Side-chain swaps in an antibody Fv directed at the sulfur carrier protein ThiS

The target is ThiS from Bacillales, a small sulfur carrier protein of thiamine biosynthesis. Its sequence is: MELIINGEKIRIPADESTVTGLLQHFNLHQKVVIVELNDEILAKESLSETLLSNGDKVEIVHFVGGG

The binder is an antibody Fv, numbered sequentially along its heavy and light chains, which start as: VH: EVQLVESGGGLVRPGRSLRLSCTVSGFELSERGMSWVRQAPGKGLEWISFIRSKFHGGTKEYAASVKGRFTISRDDSKNIAYLQMNSLKTEDTAVYYCTRMVFSPRGGRYYYYMNVWGQGTTVTVSS VL: DIQMTQSPSSLSASVGDRVTITCRTSQDINIWLAWYQQKPGKAPKLLIFDASKLFTGVPSRFSGSGSGTVFTLTISSLQPEDFAAYYCQQSLLGTLTFGQGTRLEIK

The site centers on a short helical stretch of the target containing E45, S46, S48 and E49. Loop residues flank it, with E40 and L42 before it and T50, L51 and S53 after it, and A14 and S17 lie nearby. The heavy chain covers the helix, while the light chain meets target A14, S17, L51 and S53. Every structure and outcome here reflects how a predictive model sees the interface, and none comes from the laboratory. Each trial is compared with the parent sequence, the best design up to that point.

In the first trial, heavy G108K in CDR-H3 is expected to lower affinity. The glycine only grazes target E40, and the lysine finds no steady partner despite its complementary charge. Heavy P105 also loses its packing on target L42, so a side chain here may disturb the loop.

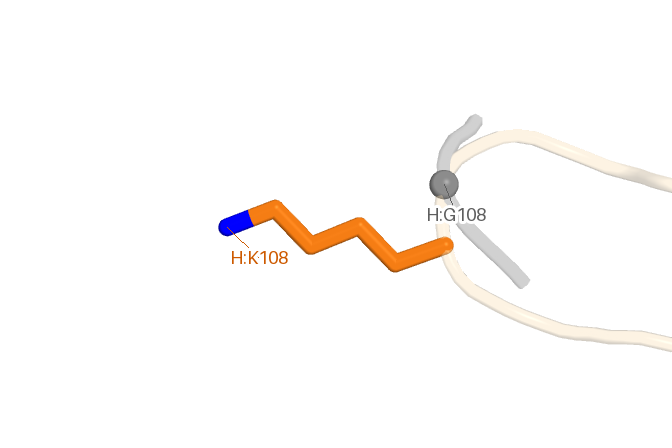
Heavy G108K, with the old side chain in gray and the new in orange; target residues, blue in these close-ups, are too distant to appear. Each close-up shows one of several predicted models, with close polar atoms joined by dashes; some don't hold up in repeat predictions, and the text doesn't count them.

The variant combining heavy R32V in CDR-H1 and heavy P105V in CDR-H3 behaves in the model as an improved binder and becomes the parent sequence. R32 rests on target E49 alone, whereas V32 lies against both S48 and E49, and heavy E31 now packs on S48. V105 keeps the proline's contact with target L42 but not with T50. Compact valines may fit these surfaces more closely, although neither swap can be credited separately.

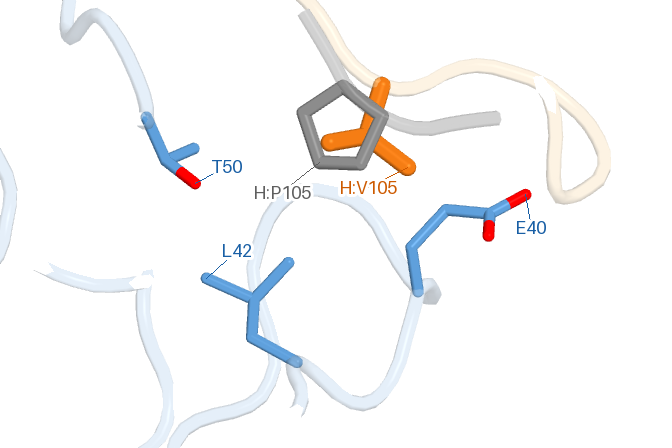
Heavy P105V with target E40, L42 and T50.

Carrying heavy M101I in CDR-H3, the predicted complex appears much less stable. Both side chains merely brush target E49, and heavy R100 loses a hydrogen bond to the backbone of target S48. This hardly explains so large a penalty; the branched isoleucine may fit poorly within the antibody itself.

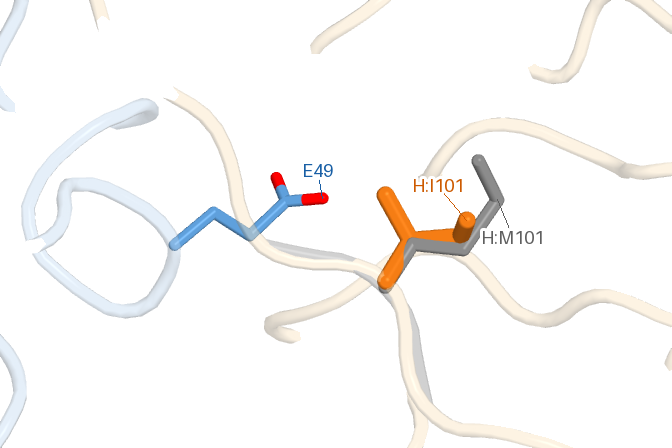
Heavy M101I with target E49.

For predicted binding, heavy F103M in CDR-H3 together with light F49I in the framework is strongly detrimental. In the parent sequence, heavy F103 lies across target S46, E49 and T50, and light F49 across target L51 and S53. With both rings replaced, the model cannot place the antibody with confidence, so neither new contacts nor individual blame can be assigned.

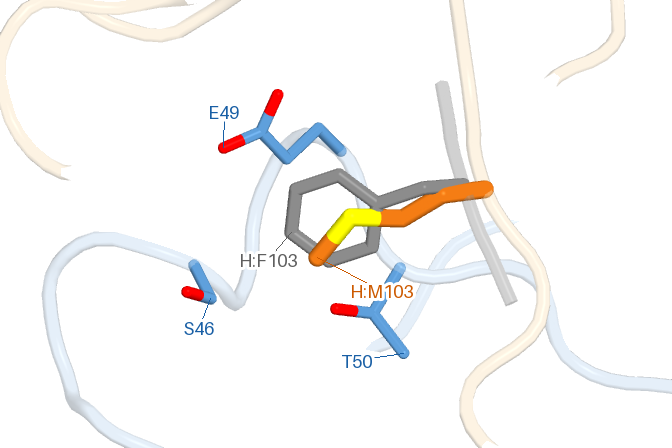
Heavy F103M with target S46, E49 and T50.

Heavy F55G in CDR-H2 is expected to raise affinity, and it is carried forward. The phenylalanine packs on target E45, which the glycine scarcely reaches. Neighboring heavy H56 takes up that packing, and heavy Y110 regains a hydrogen bond to target S46 that was lost when the valines came in. A large nonpolar ring may be a poor partner for the glutamate, and its removal may let the loop settle.

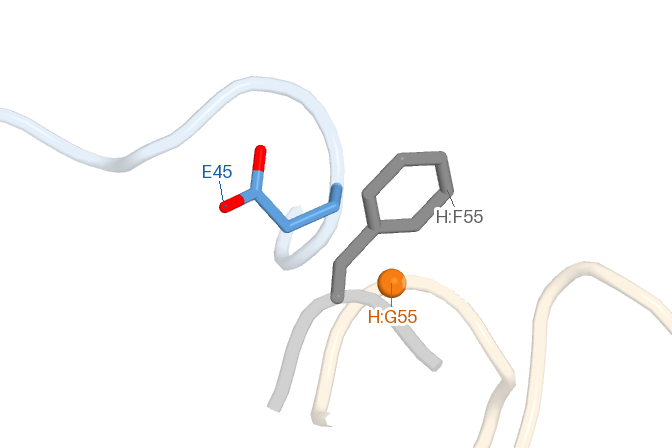
Heavy F55G with target E45.

Variant heavy R106Y, in CDR-H3, is modelled as equivalent to the parent sequence and is not kept. The arginine forms a salt bridge with target E40 in the starting design, but by now makes only a glancing contact, as does the tyrosine. Its charge therefore seems to contribute little.

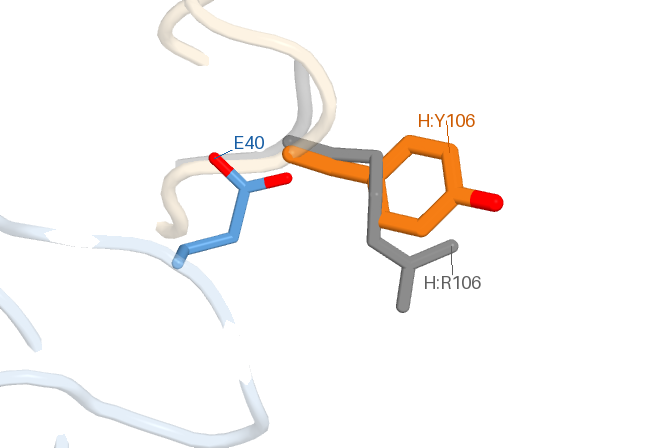
Heavy R106Y with target E40.

With heavy G107P in CDR-H3, the computed complex appears far less stable. The glycine backbone hydrogen-bonds to target E40, whereas proline, which has no amide hydrogen to donate, only packs against it. Heavy G108, which in this parent sequence also bonds to E40 through its backbone, loses that bond too. New contacts elsewhere, including heavy V105 on target T50, do not appear to compensate.

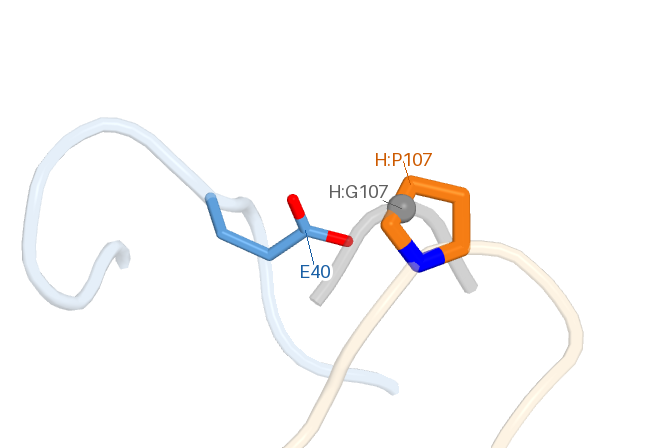
Heavy G107P with target E40.

At the same position, heavy G107K is neutral for predicted binding, and the parent sequence stands. Lysine retains the backbone hydrogen bond to target E40 and adds no salt bridge. Taken with the proline result, this suggests that position 107 has room for a side chain provided its backbone amide remains available.

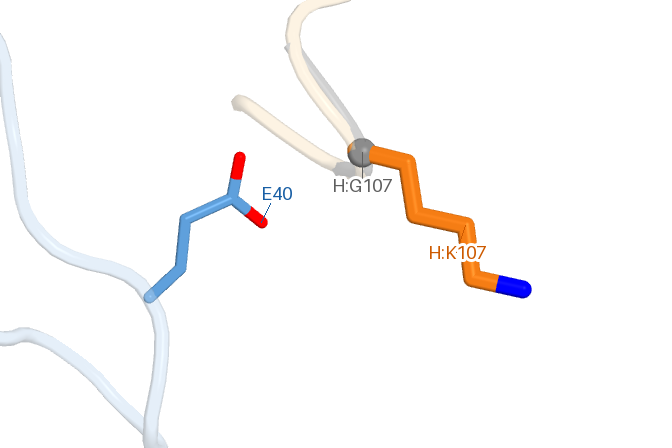
Heavy G107K with target E40.

Heavy G108Y is expected to weaken binding. The glycine's backbone bond to target E40 disappears, and the tyrosine makes no lasting contact in its place. Since lysine also fares poorly here, the loop may need a backbone conformation that glycine adopts most easily.

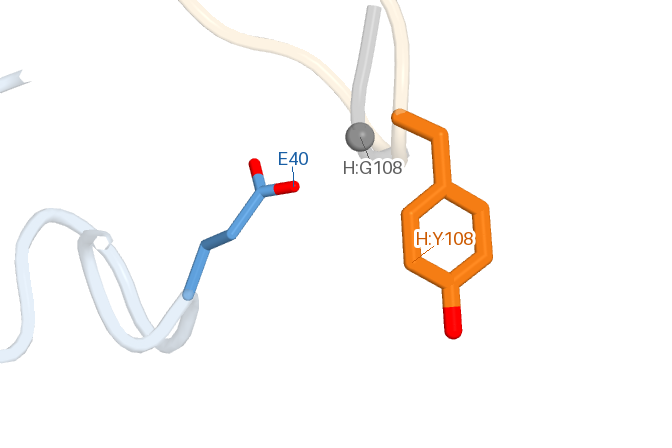
Heavy G108Y with target E40.

Variant heavy G33N, in CDR-H1, behaves in the prediction as a severely compromised binder. Asparagine keeps the glycine's backbone hydrogen bond to target E49 and adds one from its side chain. However, heavy E31 and V32 both stop packing on target S48, and E31 bonds to it through the backbone instead. The added bulk probably displaces the loop, at a cost greater than the new bond repays.

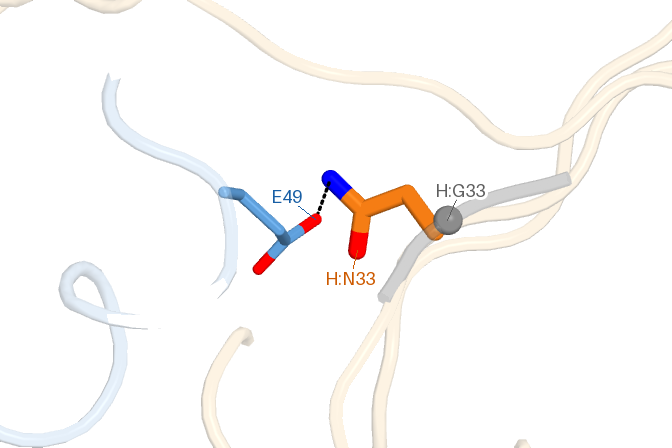
Heavy G33N with target E49.

Carrying heavy G33L and heavy G55L, the modelled complex appears much less stable. L33 keeps the backbone bond and packs on target E49, while L55 restores packing on target E45. Yet heavy E31 and V32 again lose their packing on target S48. The resemblance to G33N points toward crowding at position 33, although the leucine at 55 may share the cost.

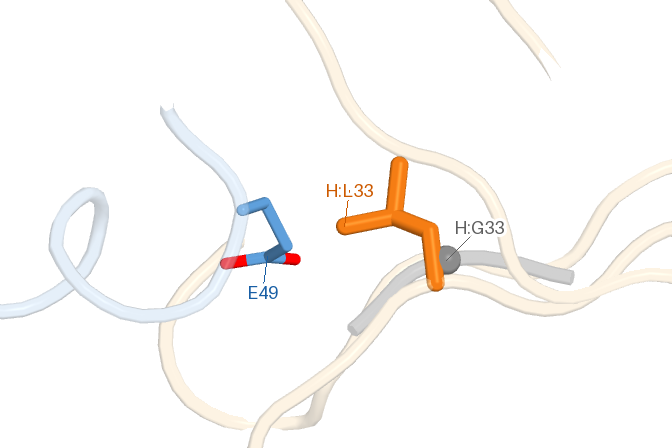
Heavy G33L with target E49.

For computed binding, heavy G108P is highly detrimental. Proline cannot donate the glycine's backbone bond to target E40 and makes no steady contact, and heavy V105 comes away from target L42. Its rigid ring probably distorts a turn that already accepts lysine and tyrosine poorly.

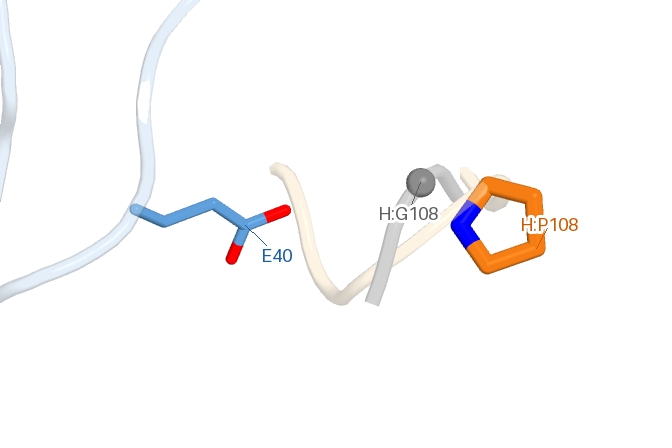
Heavy G108P with target E40.

Heavy F103A is expected to lower affinity sharply. Alanine preserves the main-chain hydrogen bonds with target E49 and L51 but gives up the ring's packing on S46, E49 and T50. Heavy H56 also loses its hold on target S46, although heavy Y110 now packs there. This swap isolates the phenylalanine and indicates that backbone pairing alone is insufficient.

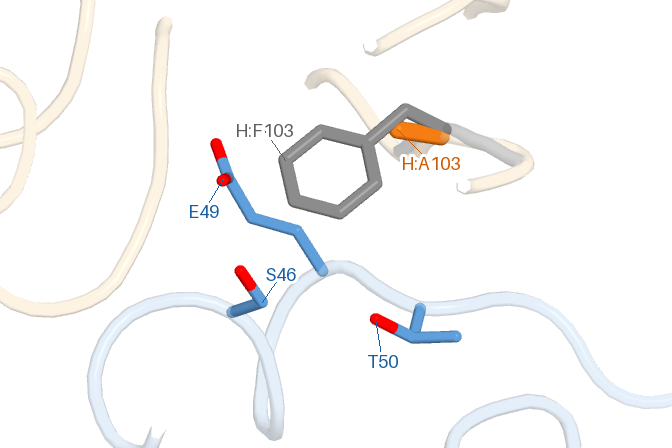
Heavy F103A with target S46, E49 and T50.

Variant heavy E31D, in CDR-H1, is predicted to match the parent sequence and is set aside. The shorter aspartate still packs on target S48 but loses the glutamate's hydrogen bond, and heavy V32 slips off S48. These contacts seem dispensable, so their loss is unlikely to be the whole explanation for the penalty at position 33.

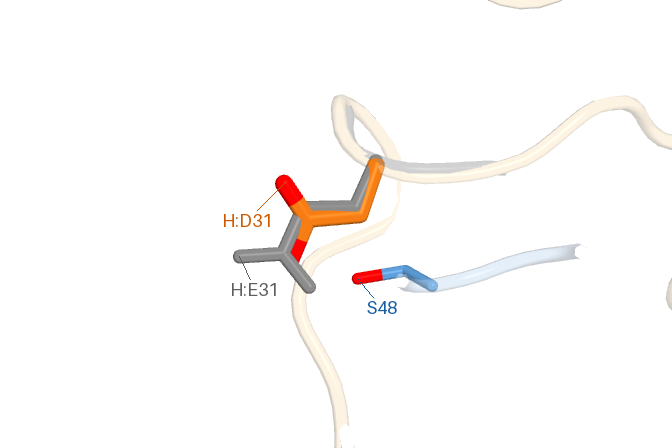
Heavy E31D with target S48.

With heavy F103S and heavy Y110W, both in CDR-H3, the predicted complex appears far less stable. Tryptophan maintains the tyrosine's hydrogen bond to target S46. Serine, like alanine, keeps the main-chain bonds to target E49 and L51 without the ring's packing. That loss is the likelier cause, though Y110W is not tested alone.

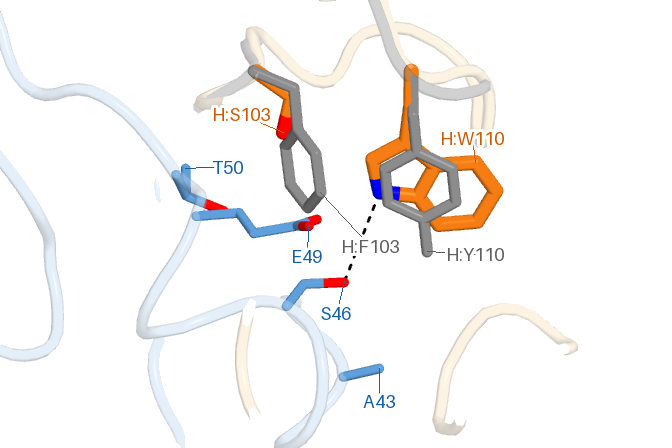
Heavy F103S and Y110W with target A43, S46, E49 and T50.

Together, heavy G55S and heavy H56F in CDR-H2 are neutral for predicted binding and are not retained. Serine packs on target E45, and phenylalanine covers E45 and S46 as the histidine does. Neither position 56 nor heavy Y110 now hydrogen-bonds to target S46. Ring packing may matter more than those bonds, or the two swaps may offset each other.

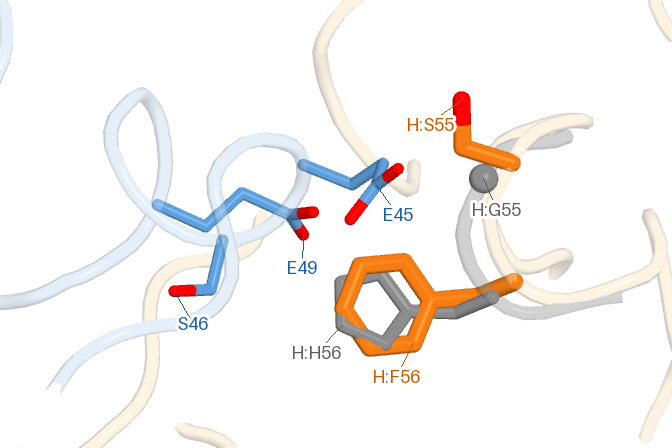
Heavy G55S and H56F with target E45, S46 and E49.

Heavy G33I, paired with heavy Y112V in CDR-H3, is expected to reduce affinity greatly. In the parent sequence, G33 bonds to target E49 through its backbone and Y112 barely reaches that residue. The variant yields no reliable binding arrangement. Crowding at position 33 would fit the earlier trials, but the loss of the tyrosine may also contribute.

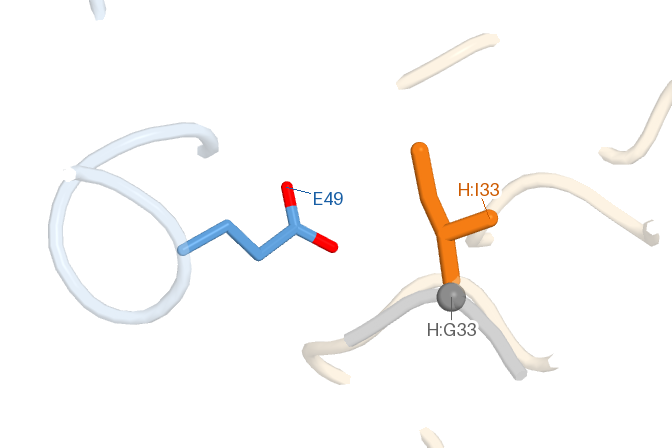
Heavy G33I with target E49.

The best design overall carries heavy R32V, F55G and P105V. It is predicted to bind far better than the start, with a confidently modelled interface. Its sequence is: VH: EVQLVESGGGLVRPGRSLRLSCTVSGFELSEVGMSWVRQAPGKGLEWISFIRSKGHGGTKEYAASVKGRFTISRDDSKNIAYLQMNSLKTEDTAVYYCTRMVFSVRGGRYYYYMNVWGQGTTVTVSS VL: DIQMTQSPSSLSASVGDRVTITCRTSQDINIWLAWYQQKPGKAPKLLIFDASKLFTGVPSRFSGSGSGTVFTLTISSLQPEDFAAYYCQQSLLGTLTFGQGTRLEIK

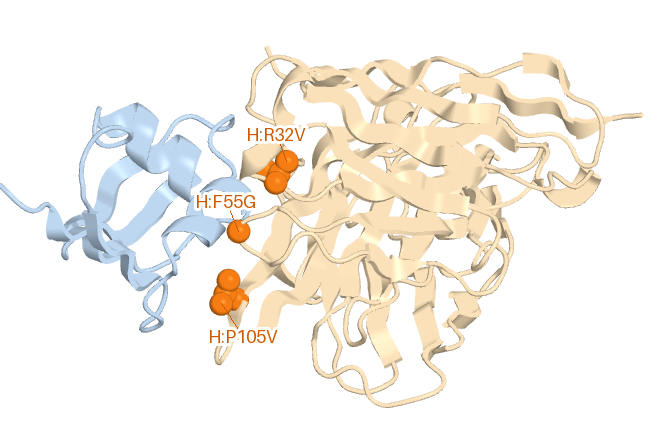
The final complex, with the target in pale blue, the binder in pale orange and the side chains that differ from the start as orange spheres.

Against ThiS, the predictions favor an interface built on heavy F103, whose ring covers target S46, E49 and T50 while its backbone pairs with E49 and L51. They favor glycine at heavy 33 beside target E49, and an available backbone amide at heavy 107 with glycine at heavy 108 for target E40. Valines at heavy 32 and 105 are favored as a pair, as is a small residue at heavy 55 beside a ring at heavy 56. Light F49, K53, F55 and T56 cover the patch around target L51, S53, S17 and A14, though none is tested alone.

The predictions disfavor shrinking heavy F103, enlarging heavy G33 or G108, placing proline at heavy 107 or 108, and replacing heavy M101 with isoleucine. Although the site is rich in glutamate, added lysines bring no predicted gain, and the model appears to reward close fit and backbone hydrogen bonding over complementary charge.